The target was a type II secretion system F family protein from Pseudomonadota.

Target sequence: SQLRARGLTPITVDPLAGAGLAQRSGRSMFVRRLSTQEQALFTRQLASLIVSGLPLDEALGALADQAERQYVHELLAGIRAEVMGGSSLSVALAQHPKDFPDIYRALVSAGEHSGNLGVVLERLATYIETRNALTS

Starting binder sequence: MAEPVKKLIEKFSPEELRALAEFLEDILEILREKKKDGGDDEDFDFLIEFLEELYDYVKKLIEKAE

This is the structural model for those sequences.
Amino acid sequence: SQLRARGLTPITVDPLAGAGLAQRSGRSMFVRRLSTQEQALFTRQLASLIVSGLPLDEALGALADQAERQYVHELLAGIRAEVMGGSSLSVALAQHPKDFPDIYRALVSAGEHSGNLGVVLERLATYIETRNALTS
Amino acid sequence: MAEPVKKLIEKFSPEELRALAEFLEDILEILREKKKDGGDDEDFDFLIEFLEELYDYVKKLIEKAE
């Protein structure tokens, strides 16, 4: 609900988490981009579902249904639609480069090529969570 | 290919650099094991080489900060 009245806070960027701003819950409601916290949550939750054996499209559907912010719901539903159309996850994420930068997508692709998507996502989630804690 | 990413991480604190290094080390260990099991996958090999280059650069930045 609060706008950033003092816009002098430096933008901290993470090549794995995208070009994020310092997180404030009210500001993230209006930004058409994942916050770093939302990206961490998505990555963690997707990793968990994939490791448990859920098909990718079902995992994305469950996460879209649980999304608190409309932008996140729309984003995940779009990614799911592309996966249901036959795209790999990395290809589907490429349609949303602001939320999933090149290195994020490269790691996902490496996970897909090696059959280790769940493990790669789990490690990536841990890294994003750690980085978010360091910049909070 | 790695140059835009290298410029971004140059602004990381030492703690952020160590977290990134640890992550890259873990990922590379996982991927290298599968590379030994895989056949010809030039895209996968390129991804590993890219990540190795990035890891080496992160280590250099940590050494400068120390």
């Amino acid at each position: 609900s609060q706008l950033r009245a003092r816009g002098l806070t430096p933008i901290t960027v993470d090549p794995l988490a995208g070009a994020g701003l310092a997180q404030r819950s009210g500001r993230s409601m209006f930004v058409r981009r994942l916050s770093t916290q939302e990206q961490a949550l998505f990555t963690r939750q997707l990793a968990s579902l994939i490791v448990s054996g859920l098909p990718l499209d079902e995992a994305l559907g469950a996460l879209a249904d649980q999304a608190e912010r409309q932008y996140v719901h729309e984003l995940l539903a779009g990614i799911r639609a592309e996966v249901m159309g036959g795209s790999s996850l990395s290809v589907a994420l490429a349609q949303h480069p602001k939320d999933f930068p090149d290195i994020y997508r490269a790691l996902v692709s490496a996970g897909e090529h090696s059959g280790n998507l769940g493990v790669v996502l789990e490690r990536l989630a841990t890294y994003i969570e750690t980085r978010n804690a360091l910049t909070s | 290919m790695a140059e835009p990413v290298k410029k971004l991480i140059e602004k990381f604190s030492p703690e952020e650099l160590r977290a990134l290094a640890e992550f890259l080390e873990d990922i590379l260990e996982i991927l290298r094991e599968k590379k030994k099991d895989g056949g010809d996958d030039e895209d996968f090999d390129f991804l590993i080489e890219f990540l190795e280059e990035l890891y080496d650069y992160v280590k250099k930045l940590i050494e400068k900060a120390e």

All structures and outcomes described here were computed predictions, not experimental measurements.

The first variant carried F23W, in helix 2 of the binder, where phenylalanine had packed against target residues L107, R123, L124 and Y127. Compared with the starting design, the predicted binding outcome was a large loss. No reliable arrangement of the complex emerged, so the tryptophan's contacts could not be read. Its larger double ring was probably too bulky for the space among those four residues.

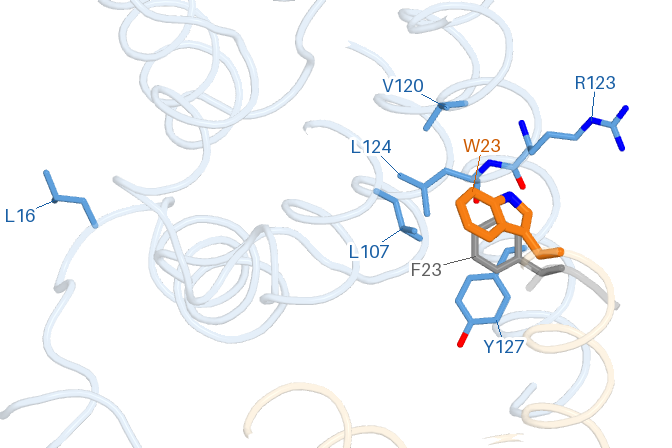
The F23W swap near target L107, R123, L124 and Y127, with the old side chain in gray, the new one in orange and target residues in blue. Throughout, dashed lines are the polar contacts of just the one model drawn; the description keeps to bonds found in a majority of the models.

I30V shortened a helix 2 side chain that had rested on the target's N116, V119 and R123. The predicted verdict was detrimental. Valine reached only V119 of the three. It shares isoleucine's branching and nonpolar character but has one carbon fewer, which suggested that reach mattered here. The starting design remained the running best.

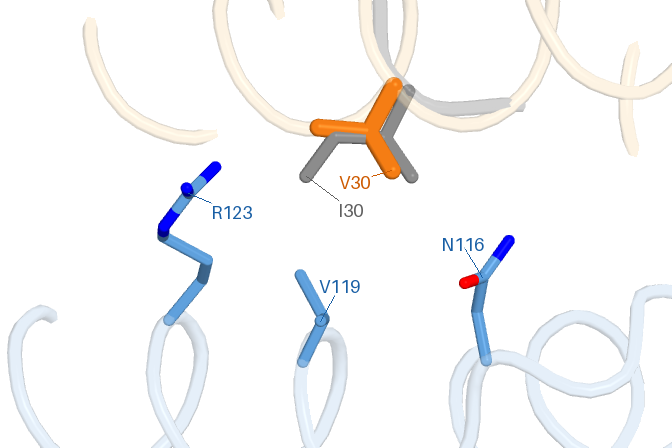
The I30V swap with target N116, V119 and R123.

L8D put a negative charge in helix 1, in place of a leucine that had no persistent contact with the target. The swap was predicted to improve binding. The aspartate made no lasting contact either, but elsewhere binder D26 gained a salt bridge to target R123, while binder K34 lost its packing on target N116. Any benefit was presumably indirect, since the contacts did not show how position 8 produced it. L8D was carried forward in the new running best.

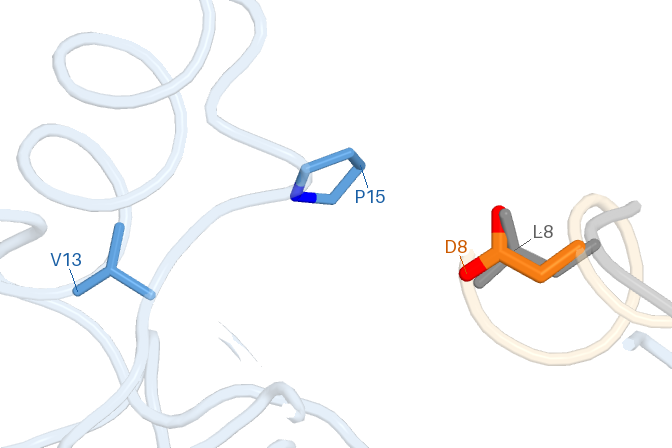
The L8D swap with target V13 and P15.

D26Y replaced the helix 2 aspartate that now formed the salt bridge with target R123. With this swap introduced, the model anticipated much looser binding, and it could not place the binder with confidence. Tyrosine is bulky and uncharged, so it could not offer the arginine a countercharge. The result was consistent with a useful role for the salt bridge, although the added bulk may also have hurt.

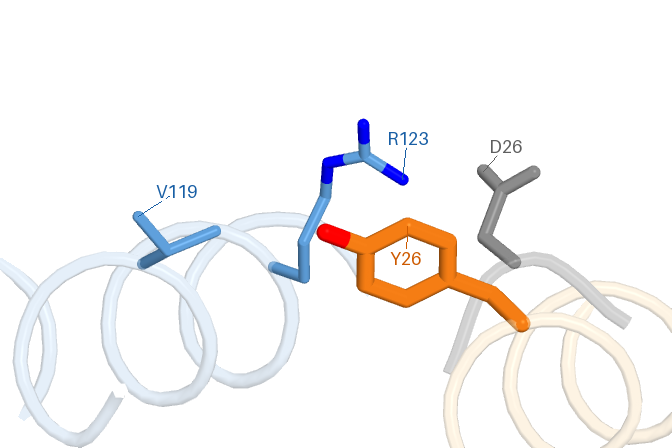
The D26Y swap with target V119 and R123.

F12R changed a binder loop residue whose ring had lain against target R131. Relative to the running best, the computed outcome was a large loss, and the complex had no trustworthy geometry. An aromatic face can pack favorably along an arginine side chain. The swap probably forfeited that packing while also bringing two positive charges together.

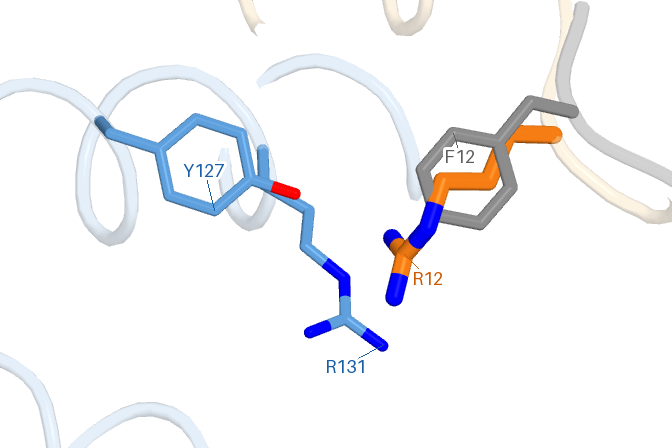
The F12R swap with target Y127 and R131.

A19V+F23I+L31I altered three helix 2 positions. A19 had touched target Y127, F23 had sat among target L107, R123, L124 and Y127, and L31 had covered target A110. The modelled verdict was strongly detrimental. V19 kept Y127 and added target T130, but I23 held only R123 and Y127, and I31 met target S114 instead of A110. Binder D41 lost its hydrogen bond to target H113, and binder D8 hydrogen-bonded to the backbone of target D102, bringing two negative charges close. Losing both target leucines at position 23 was a plausible cause, though no single swap could be blamed.

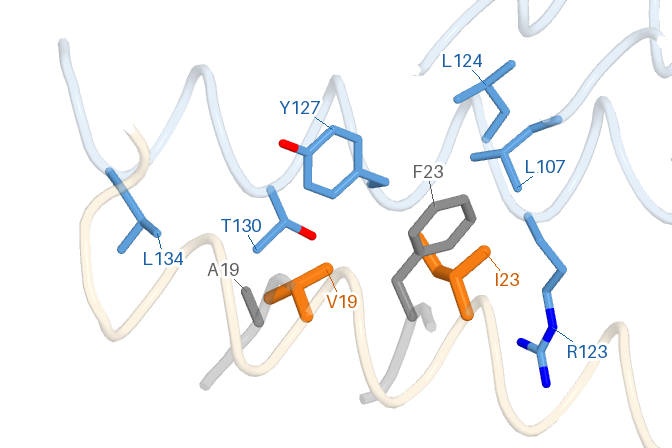
The F23I and A19V swaps with target L107, R123, L124, Y127, T130 and L134.

E15L+E16D+L47Q involved two helices. In helix 2, E15 had packed on target L134, and E16 had formed a salt bridge with target R131 while touching L134 and T135. In helix 3, L47 had covered target A106, S109 and A110. The combination was predicted to weaken binding greatly. The binder adopted a different pose, in which L15 had no stable partner, D16 only grazed target I103, and Q47 lay against target N116. A shorter acid and a polar amide in place of leucine may each have undermined the original fit.

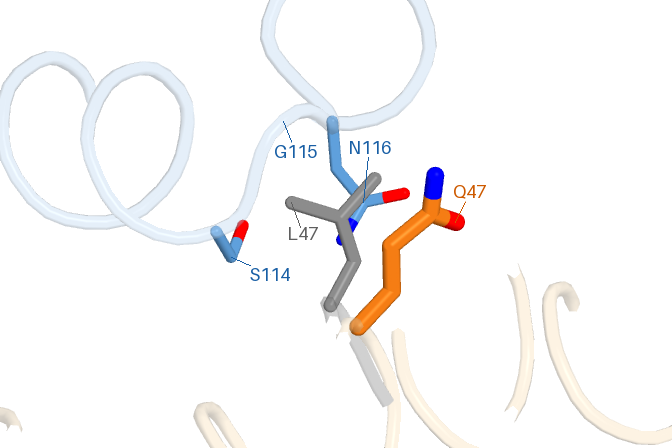
The L47Q swap with target S114, G115 and N116, the old binder superimposed on the new pose.

F44I exchanged a helix 3 ring that had spanned the target's A110, H113 and S114. The prediction for this variant was much looser binding. Isoleucine retained only H113. Binder D43 and L47 also picked up contacts with that histidine, while binder D41 lost its hydrogen bond to it and binder I27 lost target R123. Being nonpolar was apparently not enough at position 44, where a broad, flat ring could cover more of the surface.

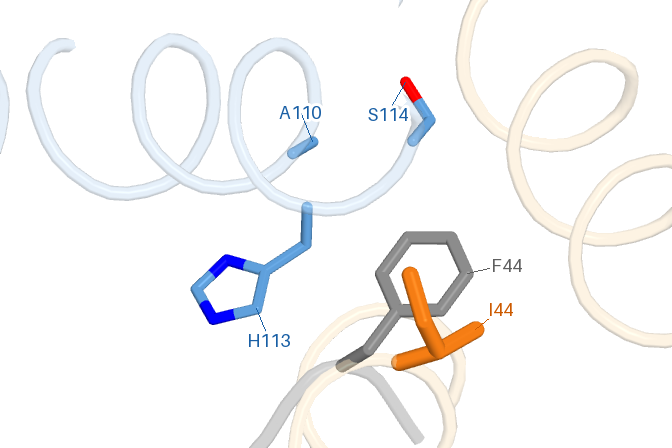
The F44I swap with target A110, H113 and S114.

F23H placed histidine where phenylalanine had contacted target L107, R123, L124 and Y127. Against the running best, the predicted outcome was a large loss, with no dependable placement of the binder. Histidine is aromatic but smaller and more polar. Its ring nitrogens would probably have been poorly satisfied beside two leucines, so avoiding excess bulk did not seem to be this site's only demand.

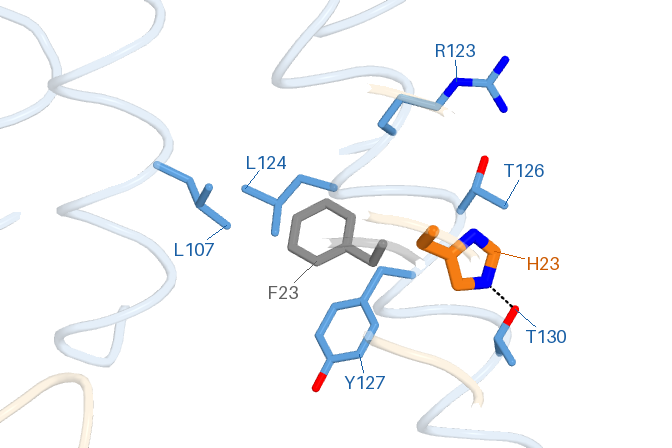
The F23H swap with target L107, R123, L124, T126, Y127 and T130.

F12V+L31N+F50L changed the loop phenylalanine on target R131, the helix 2 leucine on target A110, and a helix 3 phenylalanine that packed on target A106 in the running best. The computed verdict was strongly detrimental. The complex was too uncertain for new contacts to be assigned. Two rings had given way to smaller side chains and a leucine to a polar amide, so a general loss of nonpolar packing was a reasonable explanation, with each swap's share unknown.

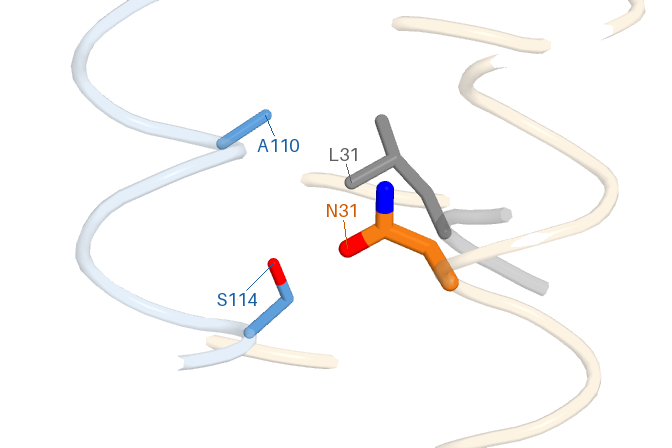
The L31N swap with target A110 and S114.

F44N substituted a small polar amide for the ring over target A110, H113 and S114. It was predicted to weaken binding greatly. The binder shifted, and N44 formed a hydrogen bond with target N116. Binder P4, V5 and D8 gained contacts with target D102, while binder I27 and L31 came away from target L107 and A110, respectively. The new hydrogen bond apparently could not compensate for a ring that had helped keep the neighboring side chains seated.

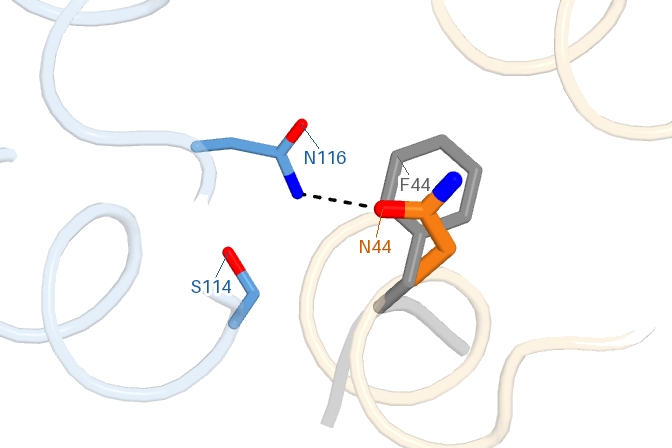
The F44N swap with target S114 and N116, the old binder superimposed on the new pose.

E15P+A19L+F23L lay wholly in helix 2, where E15 had touched target L134, A19 had touched target Y127, and F23 had met target L107, R123, L124 and Y127. With these swaps in place, predicted binding stayed about level. P15 kept L134, L19 spread across target Y127, T130, R131 and L134, and L23 preserved all the phenylalanine's partners. Binder E16 lost its packing on target L134 and T135, and binder I27 lost target R123. Leucine thus appeared to fit position 23, although gains and losses among the swaps might have cancelled. The running best was unchanged.

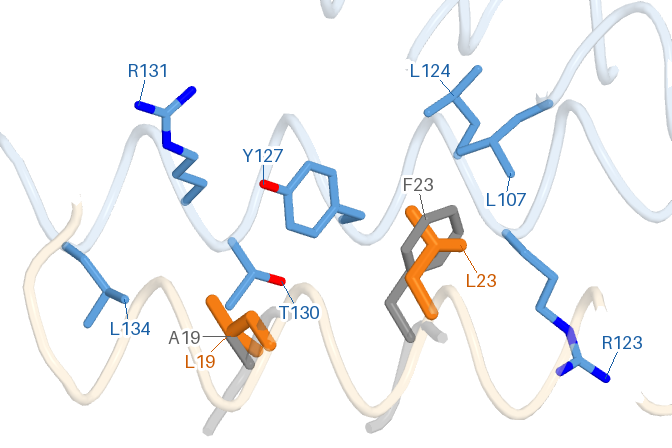
The F23L and A19L swaps with target L107, R123, L124, Y127, T130, R131 and L134.

F23L+I27V+F44Y combined the leucine at position 23 with two other swaps. F23 had occupied its site among target L107, R123, L124 and Y127, I27 had packed on target L107, V120 and R123, and F44 had covered target A110, H113 and S114. The predicted outcome was a loss relative to the running best. L23 again kept its partners, but V27 retained only L107. Y44 stayed on H113 and S114 and hydrogen-bonded to the H113 backbone, yet left A110, while binder L47 lost target A106 and A110. Thinner packing around positions 27 and 44 was a likely cause, though neither swap was isolated.

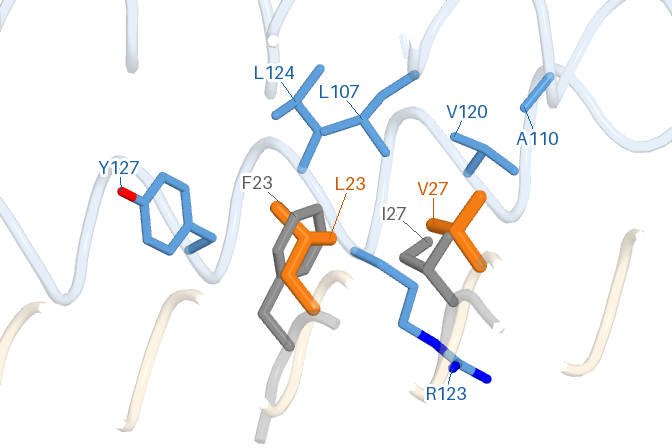
The F23L and I27V swaps with target L107, A110, V120, R123, L124 and Y127.

F44D put a carboxylate in place of the ring that had rested on target A110, H113 and S114. The modelled verdict was strongly detrimental. As with asparagine, the binder shifted, the new side chain hydrogen-bonded to target N116, and helix 1 gained contacts with target D102. Binder I27 lost target L107, and binder E16 lost target L134 and T135. The similar behavior of amide and acid pointed to the missing ring, more than the charge, as the problem.

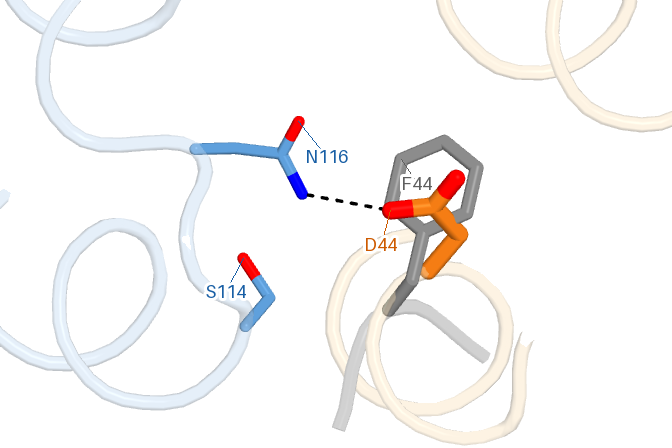
The F44D swap with target S114 and N116, the old binder superimposed on the new pose.

F12E+D41L+F50W changed two loop residues and one in helix 3. F12 had packed on target R131, D41 had touched and hydrogen-bonded to target H113, and F50 had rested on target A106. Together they were predicted to weaken binding greatly. E12 formed a salt bridge with R131 and a hydrogen bond with target Y127, but binder E16 lost its own salt bridge to R131. L41 made no persistent contact, W50 kept A106, and binder I27 lost target L107. One salt bridge seemed merely to have replaced another, at the price of a ring and the bond to H113, though the swaps' effects could not be separated.

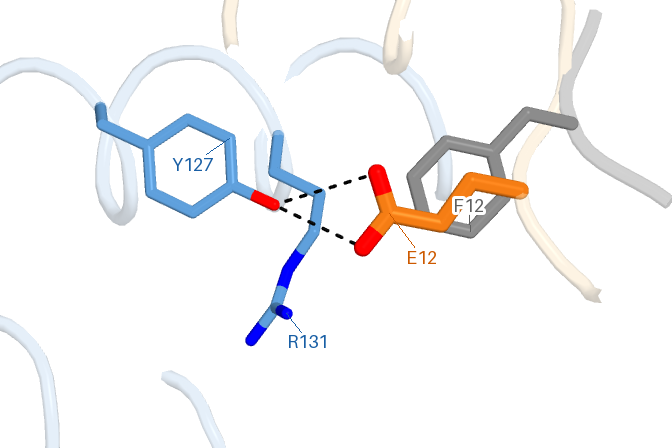
The F12E swap with target Y127 and R131.

F23Y added a hydroxyl to the ring lying among target L107, R123, L124 and Y127. The model anticipated much looser binding and found no convincing arrangement of the complex. The hydroxyl both lengthens the side chain and needs a hydrogen-bonding partner. Alongside the results for tryptophan, histidine and leucine, this suggested a snug site that accepted nonpolar side chains of suitable shape and little else.

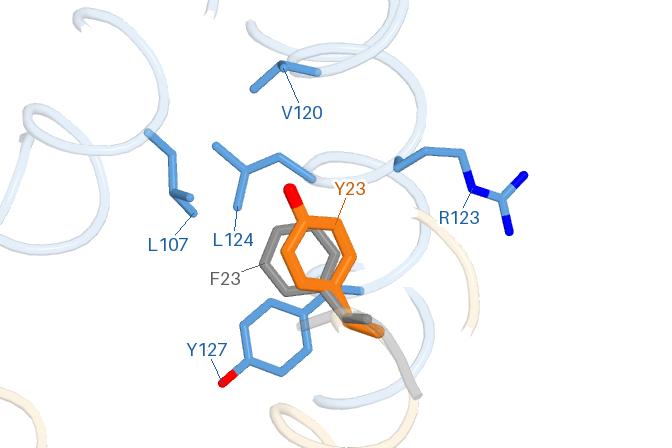
The F23Y swap with target L107, V120, R123, L124 and Y127.

I30V+L47I+F50N affected helices 2 and 3. In the running best, I30 had packed on target N116, L47 on target A106, S109 and A110, and F50 on target A106. By comparison, the computed outcome was a loss. V30 only brushed target V119 and R123, I47 touched A110 and target H113, and N50 had no lasting contact. Neither helix 3 position now covered A106, and binder D41 lost its hydrogen bond to H113. Because I30V had been unfavorable alone in the starting design, the other two swaps were not necessarily responsible.

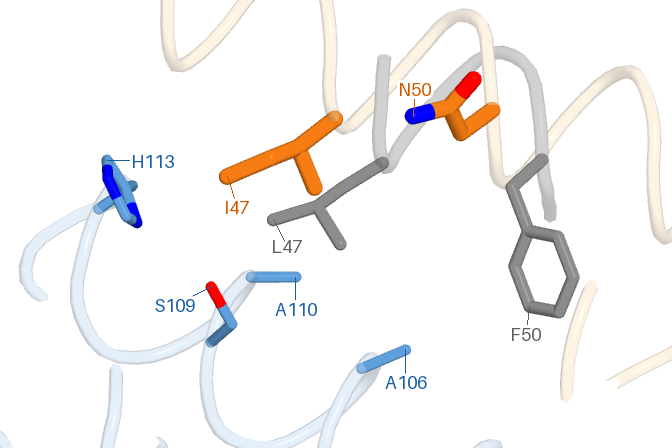
The L47I and F50N swaps with target A106, S109, A110 and H113.

E15P+A19L+L20M changed helix 2 where E15 had touched target L134 and both A19 and L20 had touched target Y127. The predicted verdict was beneficial. P15 kept L134 and M20 kept Y127, while L19 extended over target Y127, T130, R131 and L134. Binder E16 gave up its packing on L134. Leucine probably covered surface that alanine had been too short to reach, and proline is often tolerated near the start of a helix. The earlier variant with E15P and A19L had only broken even, so keeping F23, adding M20 or both may have made the difference. All three swaps were carried forward.

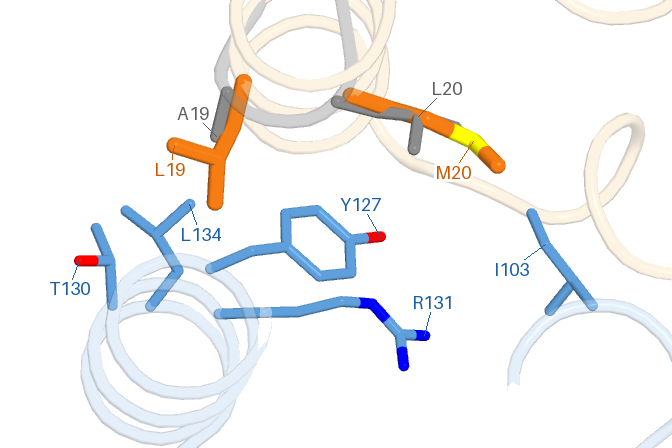
The A19L and L20M swaps with target I103, Y127, T130, R131 and L134.

The best design overall carried L8D+E15P+A19L+L20M. It was predicted to bind far better than the starting design, and its interface was modelled with confidence.

Final binder sequence: MAEPVKKDIEKFSPPELRLMAEFLEDILEILREKKKDGGDDEDFDFLIEFLEELYDYVKKLIEKAE

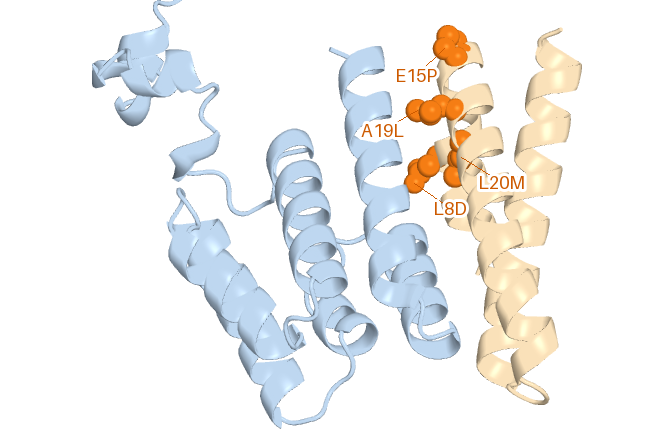
The final complex, with the target in pale blue, the binder in pale orange and the side chains that differ from the start as orange spheres.

The predictions favored a binder that laid closely fitted nonpolar side chains from helices 2 and 3 across a helical face of the target. Binder position 23, among target L107, R123, L124 and Y127, was best served by phenylalanine, with leucine apparently tolerated. Position 44 favored phenylalanine over target A110, H113 and S114. Around these two, the preferred design kept isoleucines at 27 and 30, leucines at 31 and 47, and F50, L51 and L54 against target A106, L107 and I103, respectively. Near target Y127 to L134, it carried L19 with P15 and M20, which were supported only as a group.

The favored polar contacts were binder acids facing the target's arginines, D26 with R123 and E16 with R131, along with a hydrogen bond from binder D41 to target H113. Binder F12 was best left aromatic beside R131, and aspartate was preferred to leucine at position 8 despite making no steady contact. The predictions argued against larger or more polar rings at 23, small or polar side chains at 44, shortening position 30, a positive charge at 12 and replacing the acid at 26 with a bulky neutral residue. New hydrogen bonds did not rescue the variants that gave up nonpolar packing.